Fv variants against the Devosia regulator of nucleoside diphosphate kinase

Target, the regulator of nucleoside diphosphate kinase from Devosia: MSEQLPIVLTSEDFFLLQAIAEQPAEPFPGAIGVVRRKLATAIVVFPADIGAEVVTLNSRVRFSVNNGRVDERALIHGPIEETYGTLPLTTPRGLALIGASIGQTVTALRTDGWMERIYVEALPYQPEAHLALPKLRVVSQQMPVDIATPRHSVRSAERTSVFFGDDDPGPSAA

Starting Fv, numbered sequentially along each chain: VH: QITLKESGPTLVKPTQTLTLTCTVSGFSLTDYVVNWIRQPPGKALEWLGVILFDGQTAYNAAFMSRLTITKDNSKNQVVLTMNNMDPVDTATYYCARGGSPDKTKPERYWGQGTLVTVSS VL: DIQMTQSPSSLSASVGDRVTITCKASQDILDYLAWYQQKPGKAPKLLIYDADNRETGVPDRFSGSGYGTDFTFTISSLQPEDIATYFCQQLDAYPYTFGQGTKLEIK

Computed backbone of the complex, before any changes:
């Protein structure tokens, strides 16, 4: 587990995981332990402040497992109807991925007891990416931590605050 | 050198409790999960349950009310207990080694199985 | 429970034939699918894991493919020793359900 690397959750995702941890039955053996550890170690931010590189609920995530096939799924939680192209949050892979960042490797213990190492390849769609407000420029010598523009240099266009001149969200998460 | 061997009674009367022991060799029960699976004569395999390396268990809901899996890591034994046996529970019972958190490639080893007949 | 529908239930083929068996899952199981061979009186033997990976020591004529709900198992050139029943098993979610099996016979 990358517990030395921070997991970042939106406040909404944090409360969802908290609700899951309070359910009387766990989705799979050990799930509640995974959730509680994630809650205890996560950095929690408002949805508009989360970096565009972070896996959130309803993100479309491209990932590889054990250096194998690249897969792309929408991370979802909700009614079980159509599951094509989706990855339920309450699965070992889903719980491992939420809050991880592009370029990070996370681990999942499969319900059959085997370990998976999951590398986050890309995030073609993140719902929060269009919530950011234009960034105000702050000039100081000792910059305070600026939650409005947490910029990870390897993610070019991430959270650089601009006015959304059109209200259209990005066209697709594919 | 990895082996699993099921042992216990081969004949059980209806309503009695079945106890089967899976004795393992060549690996540690603290490192691998162990499954119990059965196969009624001429029918498909049925997964009964699993005991994880940390002692947690999961059961097939169809059997959950009468099924218990326990283990003794120091004796290399996994024990299946199934209450209230019925003639439809006649089957060959297998234990099988599942996964380990230290491995990313599944390797599955099965015991040879033991036929349990439930009849008056 | 995830149902595994396997077809055909039996088939007869000649030595050297290409044999294809399919499994369909009632929901998306990603690649969490195994194929087993079971000879009469014996325990199942794992042939393919994670849909398309051959287990160590399994001959090259055995292969698997598929992702999601539709999976295929192939024997490229049937040999006399391949007489057996073949099963799929999903390993995505408890209970780890099996297909009903395909009994393979040699003409």
């Amino acid at each position: 587990m990358s517990e030395q690397l921070p997991i970042v959750l939106t406040s909404e995702d944090f409360f969802l995981l908290q609700a899951i941890a309070e359910q009387p039955a766990e989705p799979f053996p050990g799930a509640i332990g995974v959730v509680r550890r994630k809650l205890a170690t996560a950095i929690v931010v408002f949805p508009a402040d989360i970096g565009a590189e972070v896996v959130t609920l309803n993100s479309r995530v491209r990932f590889s497992v054990n250096n194998g096939r690249v897969d792309e799924r929408a991370l979802i939680h909700g009614p079980i109807e159509e599951t094509y192209g989706t990855l339920p949050l309450t699965t070992p892979r889903g719980l491992a991925l939420i809050g991880a960042s592009i370029g990070q490797t996370v681990t999942a213990l499969r319900t059959d007891g085997w370990m998976e190492r999951i590398y986050v390849e890309a995030l073609p769609y993140q719902p929060e990416a269009h919530l950011a407000l234009p960034k105000l420029r702050v000039v100081s010598q000792q910059m305070p931590v600026d939650i409005a523009t947490p910029r990870h240099s390897v993610r070019s266009a991430e959270r650089t605050s601009v006015f959304f001149g059109d209200d259209d969200p990005g066209p697709s998460a594919a | 050198q990895i082996t699993l061997k099921e042992s216990g009674p081969t004949l059980v009367k209806p309503t009695q409790t079945l106890t089967l022991t899976c004795t393992v060799s060549g690996f540690s029960l603290t490192d691998y999960v162990v499954n119990w699976i059965r196969q009624p004569p001429g029918k498909a395999l049925e997964w009964l349950g699993v005991i994880l390396f940390d002692g947690q268990t999961a059961y097939n809901a169809a059997f959950m009310s009468r099924l218990t899996i326990t283990k003794d890591n120091s004796k290399n034994q996994v024990v299946l207990t199934m209450n209230n046996m019925d003639p439809v529970d006649t089957a060959t019972y297998y234990c099988a080694r599942g996964g380990s958190p230290d491995k990313t490639k599944p390797e599955r080893y099965w015991g040879q199985g033991t036929l349990v007949t439930v009849s008056s | 429970d995830i149902q595994m529908t396997q077809s055909p239930s039996s088939l007869s083929a000649s030595v050297g034939d290409r044999v294809t068996i399919t499994c369909k899952a009632s929901q998306d199981i990603l690649d969490y699918l195994a194929w087993y061979q079971q000879k009469p009186g014996k325990a199942p033997k794992l042939l393919i894991y994670d849909a398309d990976n051959r287990e160590t020591g399994v001959p090259d004529r055995f292969s698997g493919s598929g992702y999601g709900t539709d999976f295929t198992f192939t024997i490229s050139s049937l040999q006399p020793e391949d007489i057996a029943t073949y099963f799929c098993q999903q390993l995505d979610a408890y209970p780890y359900t099996f297909g009903q099996g395909t009994k393979l016979e040699i003409k």

All structures and binding outcomes here were predicted computationally, not measured.

1. VL Y96→F changed a CDR-L3 tyrosine that packed against and hydrogen-bonded to target loop residues T111 and D112. The change was computed to be favorable, and the variant became the incumbent. Phenylalanine kept the packing without the hydrogen bonds, and in a shifted pose VL L91 reached target D112. The ring apparently mattered more than its hydroxyl.

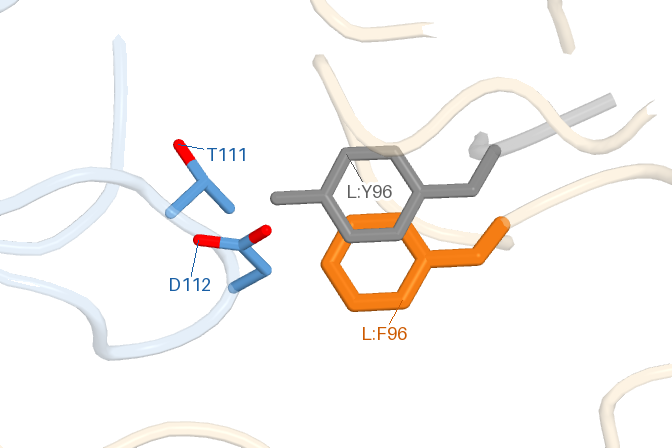
VL Y96→F beside target T111 and D112, with the old side chain gray, the new one orange and target residues blue. These views use one predicted model apiece and draw its polar contacts as dashes; the text goes by what most predictions agree on, which may be fewer bonds.

2. VH K103→S + VL L30→D replaced a CDR-H3 lysine, which lay against target W114 and paired backbones with M115, and a CDR-L1 leucine touching target L87. The modelled interaction got much weaker, and the incumbent stayed. No reliable pose emerged. Both changes removed nonpolar surface, and either could have been responsible.

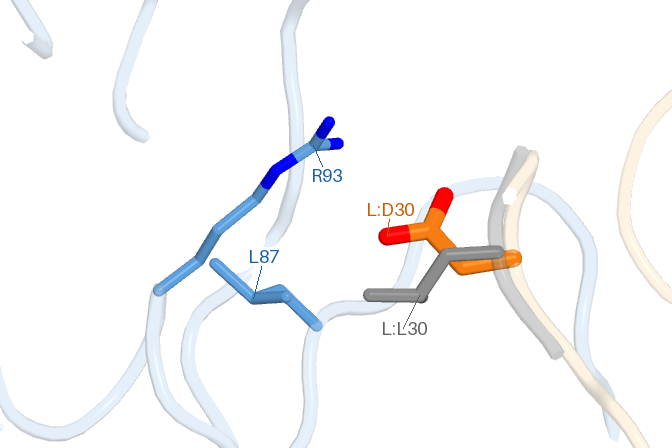
VL L30→D, overlaid on the incumbent's pose, near target L87 and R93.

3. VH L52→W enlarged a CDR-H2 residue with no consistent target contact. The modelled interaction got stronger, and the change was kept. As the pose shifted, tryptophan met target P29, L109, T111 and G113. VL L91 gained a backbone hydrogen bond to target T111, while VL Y94 stopped packing there. The broad ring probably reached nonpolar surface that leucine could not.

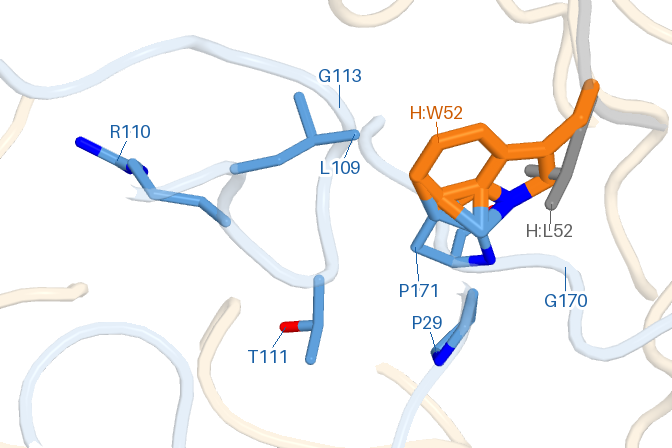
VH L52→W near target P29, L109, T111 and G113, with the old binder overlaid on the new pose.

4. VH A96→D + VL Y32→L changed an alanine without steady contacts and a CDR-L1 tyrosine that lay against target R93, R110 and E116, hydrogen-bonding to R93 and E116. The pair was computed to be about neutral and was not kept. The aspartate made no lasting contact, and leucine only grazed those three residues. The shifted pose separated VH R108 from target R110, so relief of repulsion may have offset the losses.

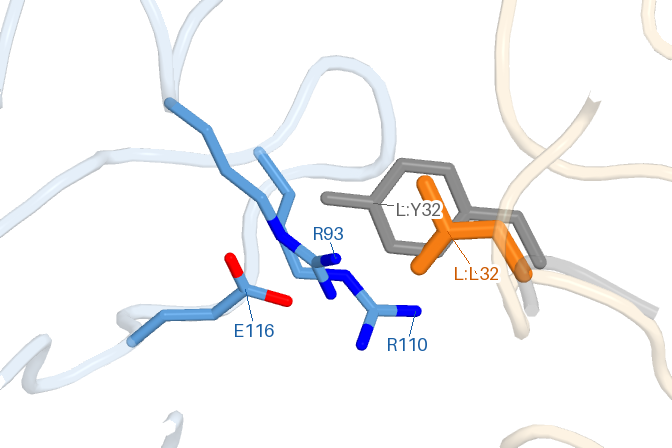
VL Y32→L beside target R93, R110 and E116.

5. VH W52→F shrank the ring resting on target P29, L109, T111 and G113. The modelled interaction hardly changed, so tryptophan stayed. Phenylalanine retained only target P29, but a shift brought VH F53 onto target L109 and VL Y94 onto T111, perhaps compensating.

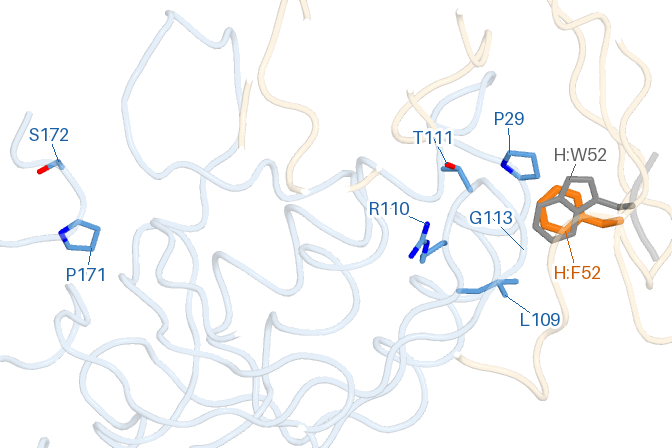
VH W52→F near target P29, L109, T111 and G113.

6. VH N35→T altered a CDR-H1 residue that had no stable contact with the target. It was computed to be strongly unfavorable and was dropped. The complex could not be modelled with confidence. Target contacts did not explain this, though the asparagine may have supported the Fv's own loops.

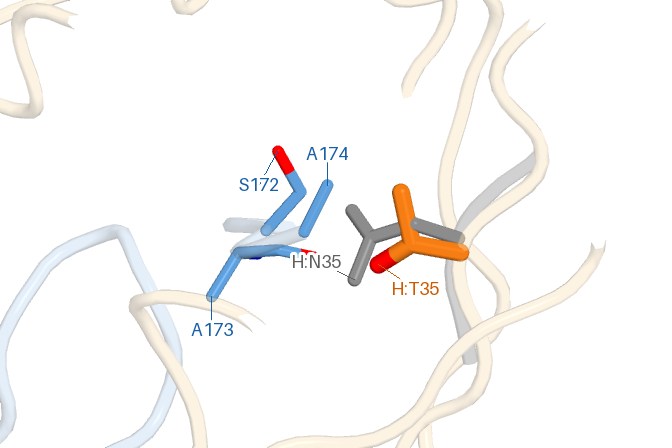
VH N35→T, overlaid on the incumbent's pose, near target S172, A173 and A174.

7. VH G99→K added a long side chain where the CDR-H3 backbone hydrogen-bonded to that of target D112. The modelled interaction became far weaker, and glycine was retained. There was no dependable pose to inspect. Such a close backbone approach plausibly needed glycine's small size or flexibility.

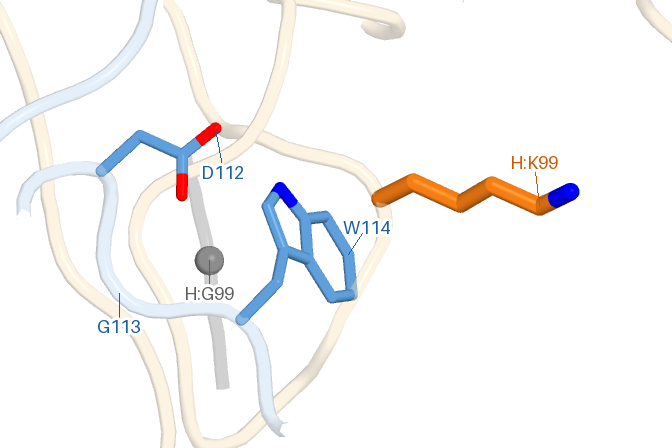
VH G99→K, overlaid on the incumbent's pose, near target D112, G113 and W114.

8. VL L91→H replaced a CDR-L3 leucine that touched target D112 and hydrogen-bonded through its backbone to T111. Computed to be highly unfavorable, it left the incumbent in place. The Fv took a different pose, with the histidine's backbone bonding to target R62. A rigid, polar ring may have fitted poorly against the original loop.

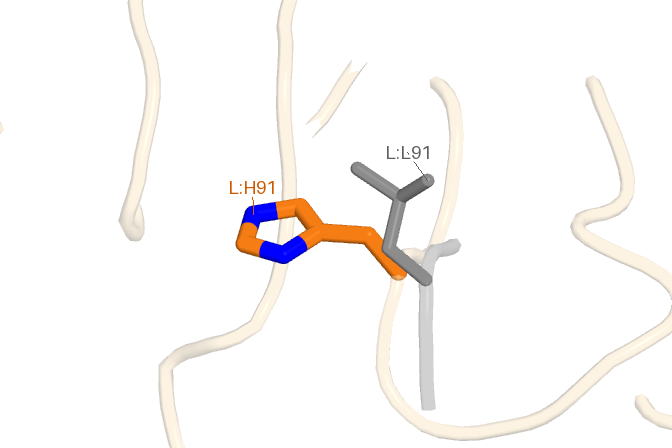
VL L91→H, with the old binder overlaid on the new pose and no target residue close enough to draw.

9. VH P106→H + VL D31→E changed a CDR-H3 proline resting on target W114 and a CDR-L1 aspartate salt-bridged to target R69 and R93. The modelled interaction grew stronger, and both changes entered the incumbent. Histidine still touched target W114, while glutamate kept only the R93 bridge and sat near the like-charged E116. In the shifted pose, VH P101 met target M115 and VL Y94 regained packing on T111. Meanwhile, VH K103 lost target W114 and M115, and VH W52 lost G113. The new seating may have helped, but neither change could be credited alone.

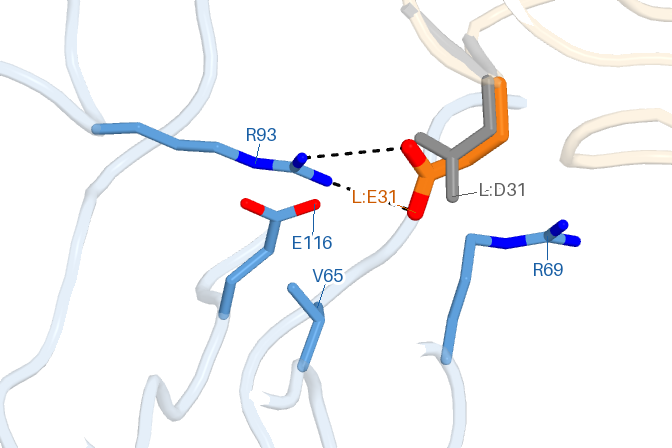
VL D31→E among target V65, R69, R93 and E116.

10. VH W52→F was tried on the new incumbent, whose tryptophan touched target P29, L109 and T111. The step was computed to be roughly neutral and was not carried forward. Phenylalanine contacted target P29, L109 and G113, suggesting that either aromatic ring could cover this patch.

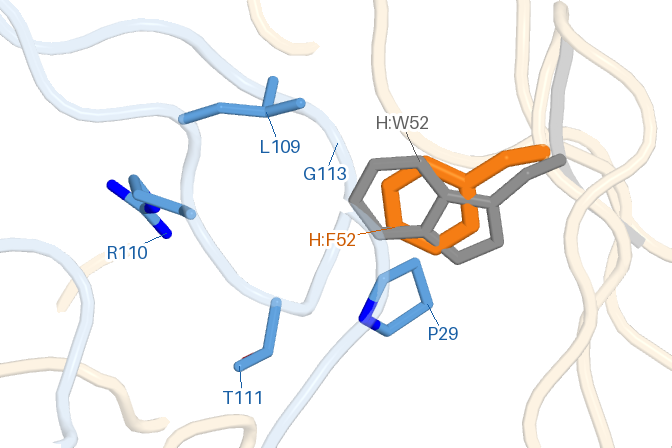
VH W52→F beside target P29, L109, T111 and G113.

11. VL D92→L + VL Y94→S changed two CDR-L3 residues. The aspartate's backbone hydrogen-bonded to target T111, while the tyrosine packed against P29 and T111 and bonded to the latter's backbone. The modelled interaction got weaker, and neither was kept. Leucine preserved the backbone bond, but serine made no steady contact, and VL L91 lost its bond to target T111. Removing the ring was the likelier cause, although it was not tested alone.

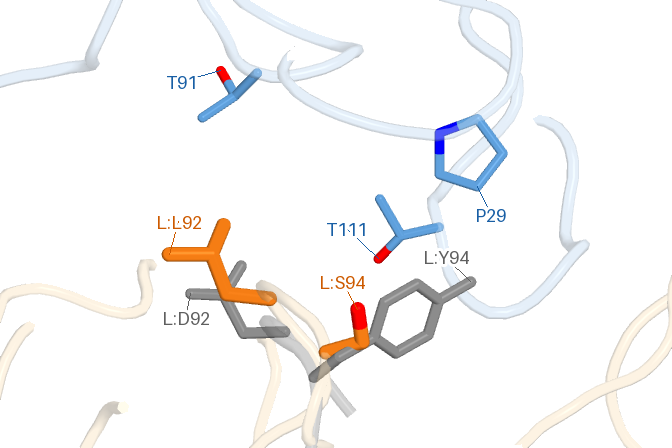
VL D92→L + VL Y94→S near target P29, T91 and T111.

12. VL L30→E put an acid in place of the leucine now lying against target R93. This was computed to be very unfavorable, so leucine stayed. No trustworthy pose was obtained. Despite the nearby arginine, the site seemed to prefer nonpolar packing, and target D71 may have repelled the acid. The aspartate in step 2 fitted the same reading.

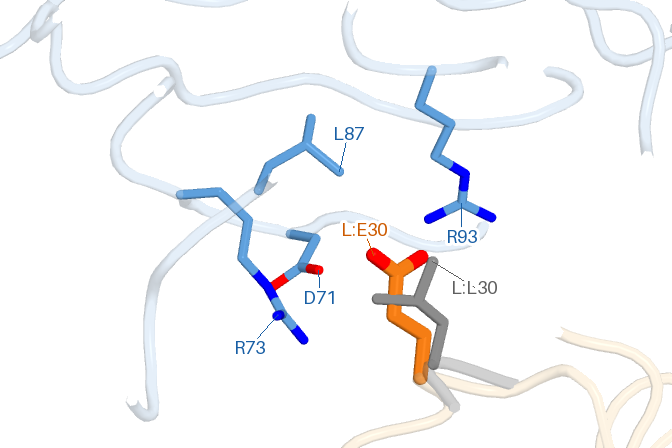
VL L30→E, overlaid on the incumbent's pose, near target D71, R73, L87 and R93.

13. VH W52→F + VL D28→R changed the tryptophan on target P29, L109 and T111 and a CDR-L1 aspartate salt-bridged to target R73. The modelled interaction came out weaker, and the incumbent stood. Phenylalanine touched only target L109, and the new arginine faced the positive R73. VL L30, D52 and Y67 also lost contacts. Since the VH change alone was neutral in step 10, the charge reversal was probably responsible.

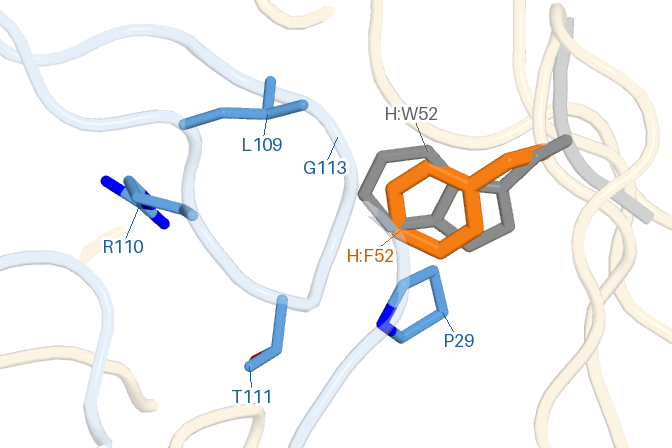
VH W52→F with target P29, L109, R110, T111 and G113.

14. VL D50→L replaced a CDR-L2 aspartate salt-bridged to target R110. The change was computed to be unfavorable and was discarded. Leucine merely brushed that arginine, while VL D52 lost its bridge to target R69 and VL L91 its bond to T111. The charge pair likely helped hold neighboring contacts in place.

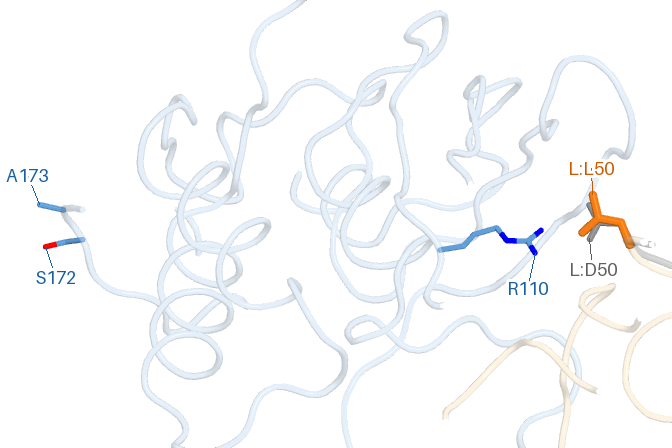
VL D50→L near target R110, S172 and A173.

15. VH G98→Y + VL D28→E changed a CDR-H3 glycine that skimmed target D112 and W114, and the aspartate paired with target R73. With both present the modelled interaction got weaker, leaving the incumbent unchanged. Tyrosine still made only glancing contact. Glutamate kept the bridge and reached target Y84, and VH V33 met target G113. These contacts did not account for the decline.

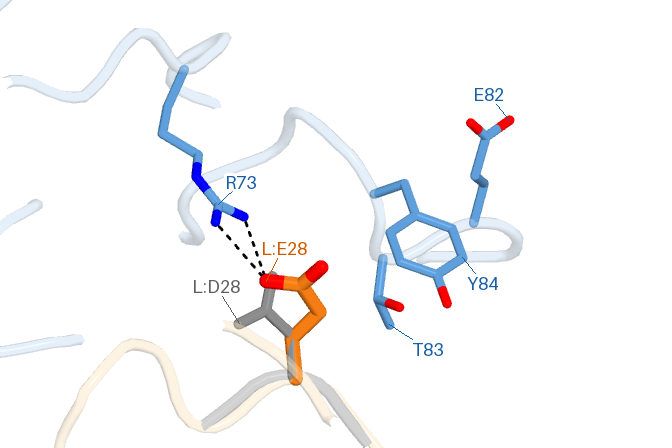
VL D28→E beside target R73, E82, T83 and Y84.

16. VL Y49→R + VL D50→I replaced a framework tyrosine lacking steady contacts and the aspartate bridged to target R110. Together they were computed to be strongly unfavorable and were dropped. The pose shifted, arginine only grazed target D168 and P169, and isoleucine held no contact. VL L91 and VH P101 also lost their partners. The missing bridge probably contributed, as in step 14, and the added positive charge may have compounded it.

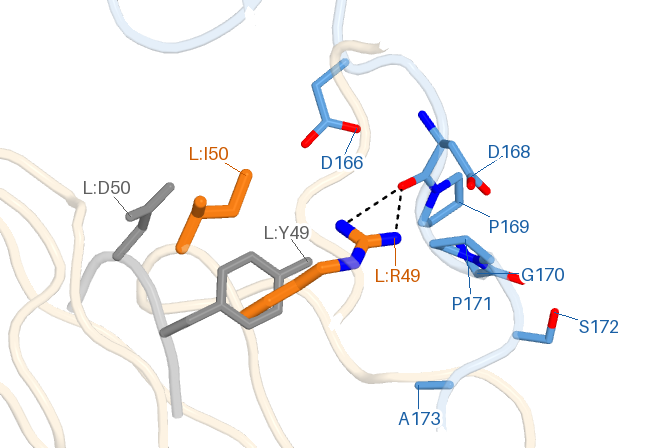
VL Y49→R + VL D50→I near target D166, D168, P169 and P171.

The best design came from step 9 and carried VH L52→W + VH P106→H + VL D31→E + VL Y96→F. Its modelled interaction was much stronger than the starting Fv's, and its interface was predicted with confidence.

Final sequence: VH: QITLKESGPTLVKPTQTLTLTCTVSGFSLTDYVVNWIRQPPGKALEWLGVIWFDGQTAYNAAFMSRLTITKDNSKNQVVLTMNNMDPVDTATYYCARGGSPDKTKHERYWGQGTLVTVSS VL: DIQMTQSPSSLSASVGDRVTITCKASQDILEYLAWYQQKPGKAPKLLIYDADNRETGVPDRFSGSGYGTDFTFTISSLQPEDIATYFCQQLDAYPFTFGQGTKLEIK

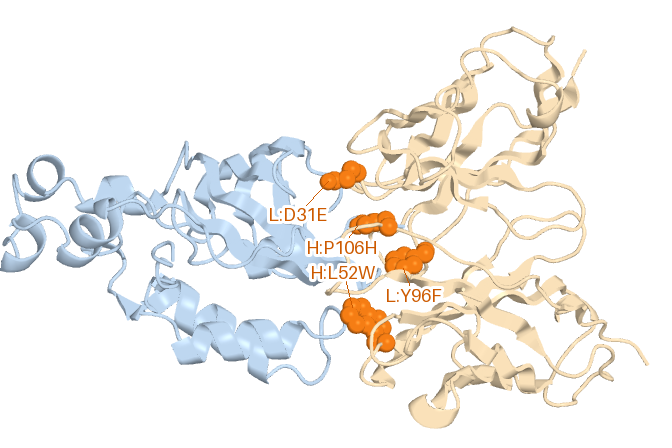
The final complex, with the target pale blue, the binder pale orange and side chains that differ from the start as orange spheres.

The predictions favored a binder that enclosed target P29 and the L109–M115 stretch with mostly aromatic and nonpolar side chains: tryptophan or phenylalanine at VH 52, phenylalanine at VL 96, leucine at VL 91 and probably tyrosine at VL 94. VH G99 and S100 paired backbones with target D112 and G113, while VH H106 covered W114. The target's arginines were matched by acids, with VL D28, E31, D50 and D52 facing R73, R93, R110 and R69 respectively, although VH H106 and VL E31 were favored only as a pair. The predictions argued against an acid at VL 30, a positive charge at VL 28, loss of the acid at VL 50, histidine at VL 91, lysine at VH 99 and threonine at VH 35.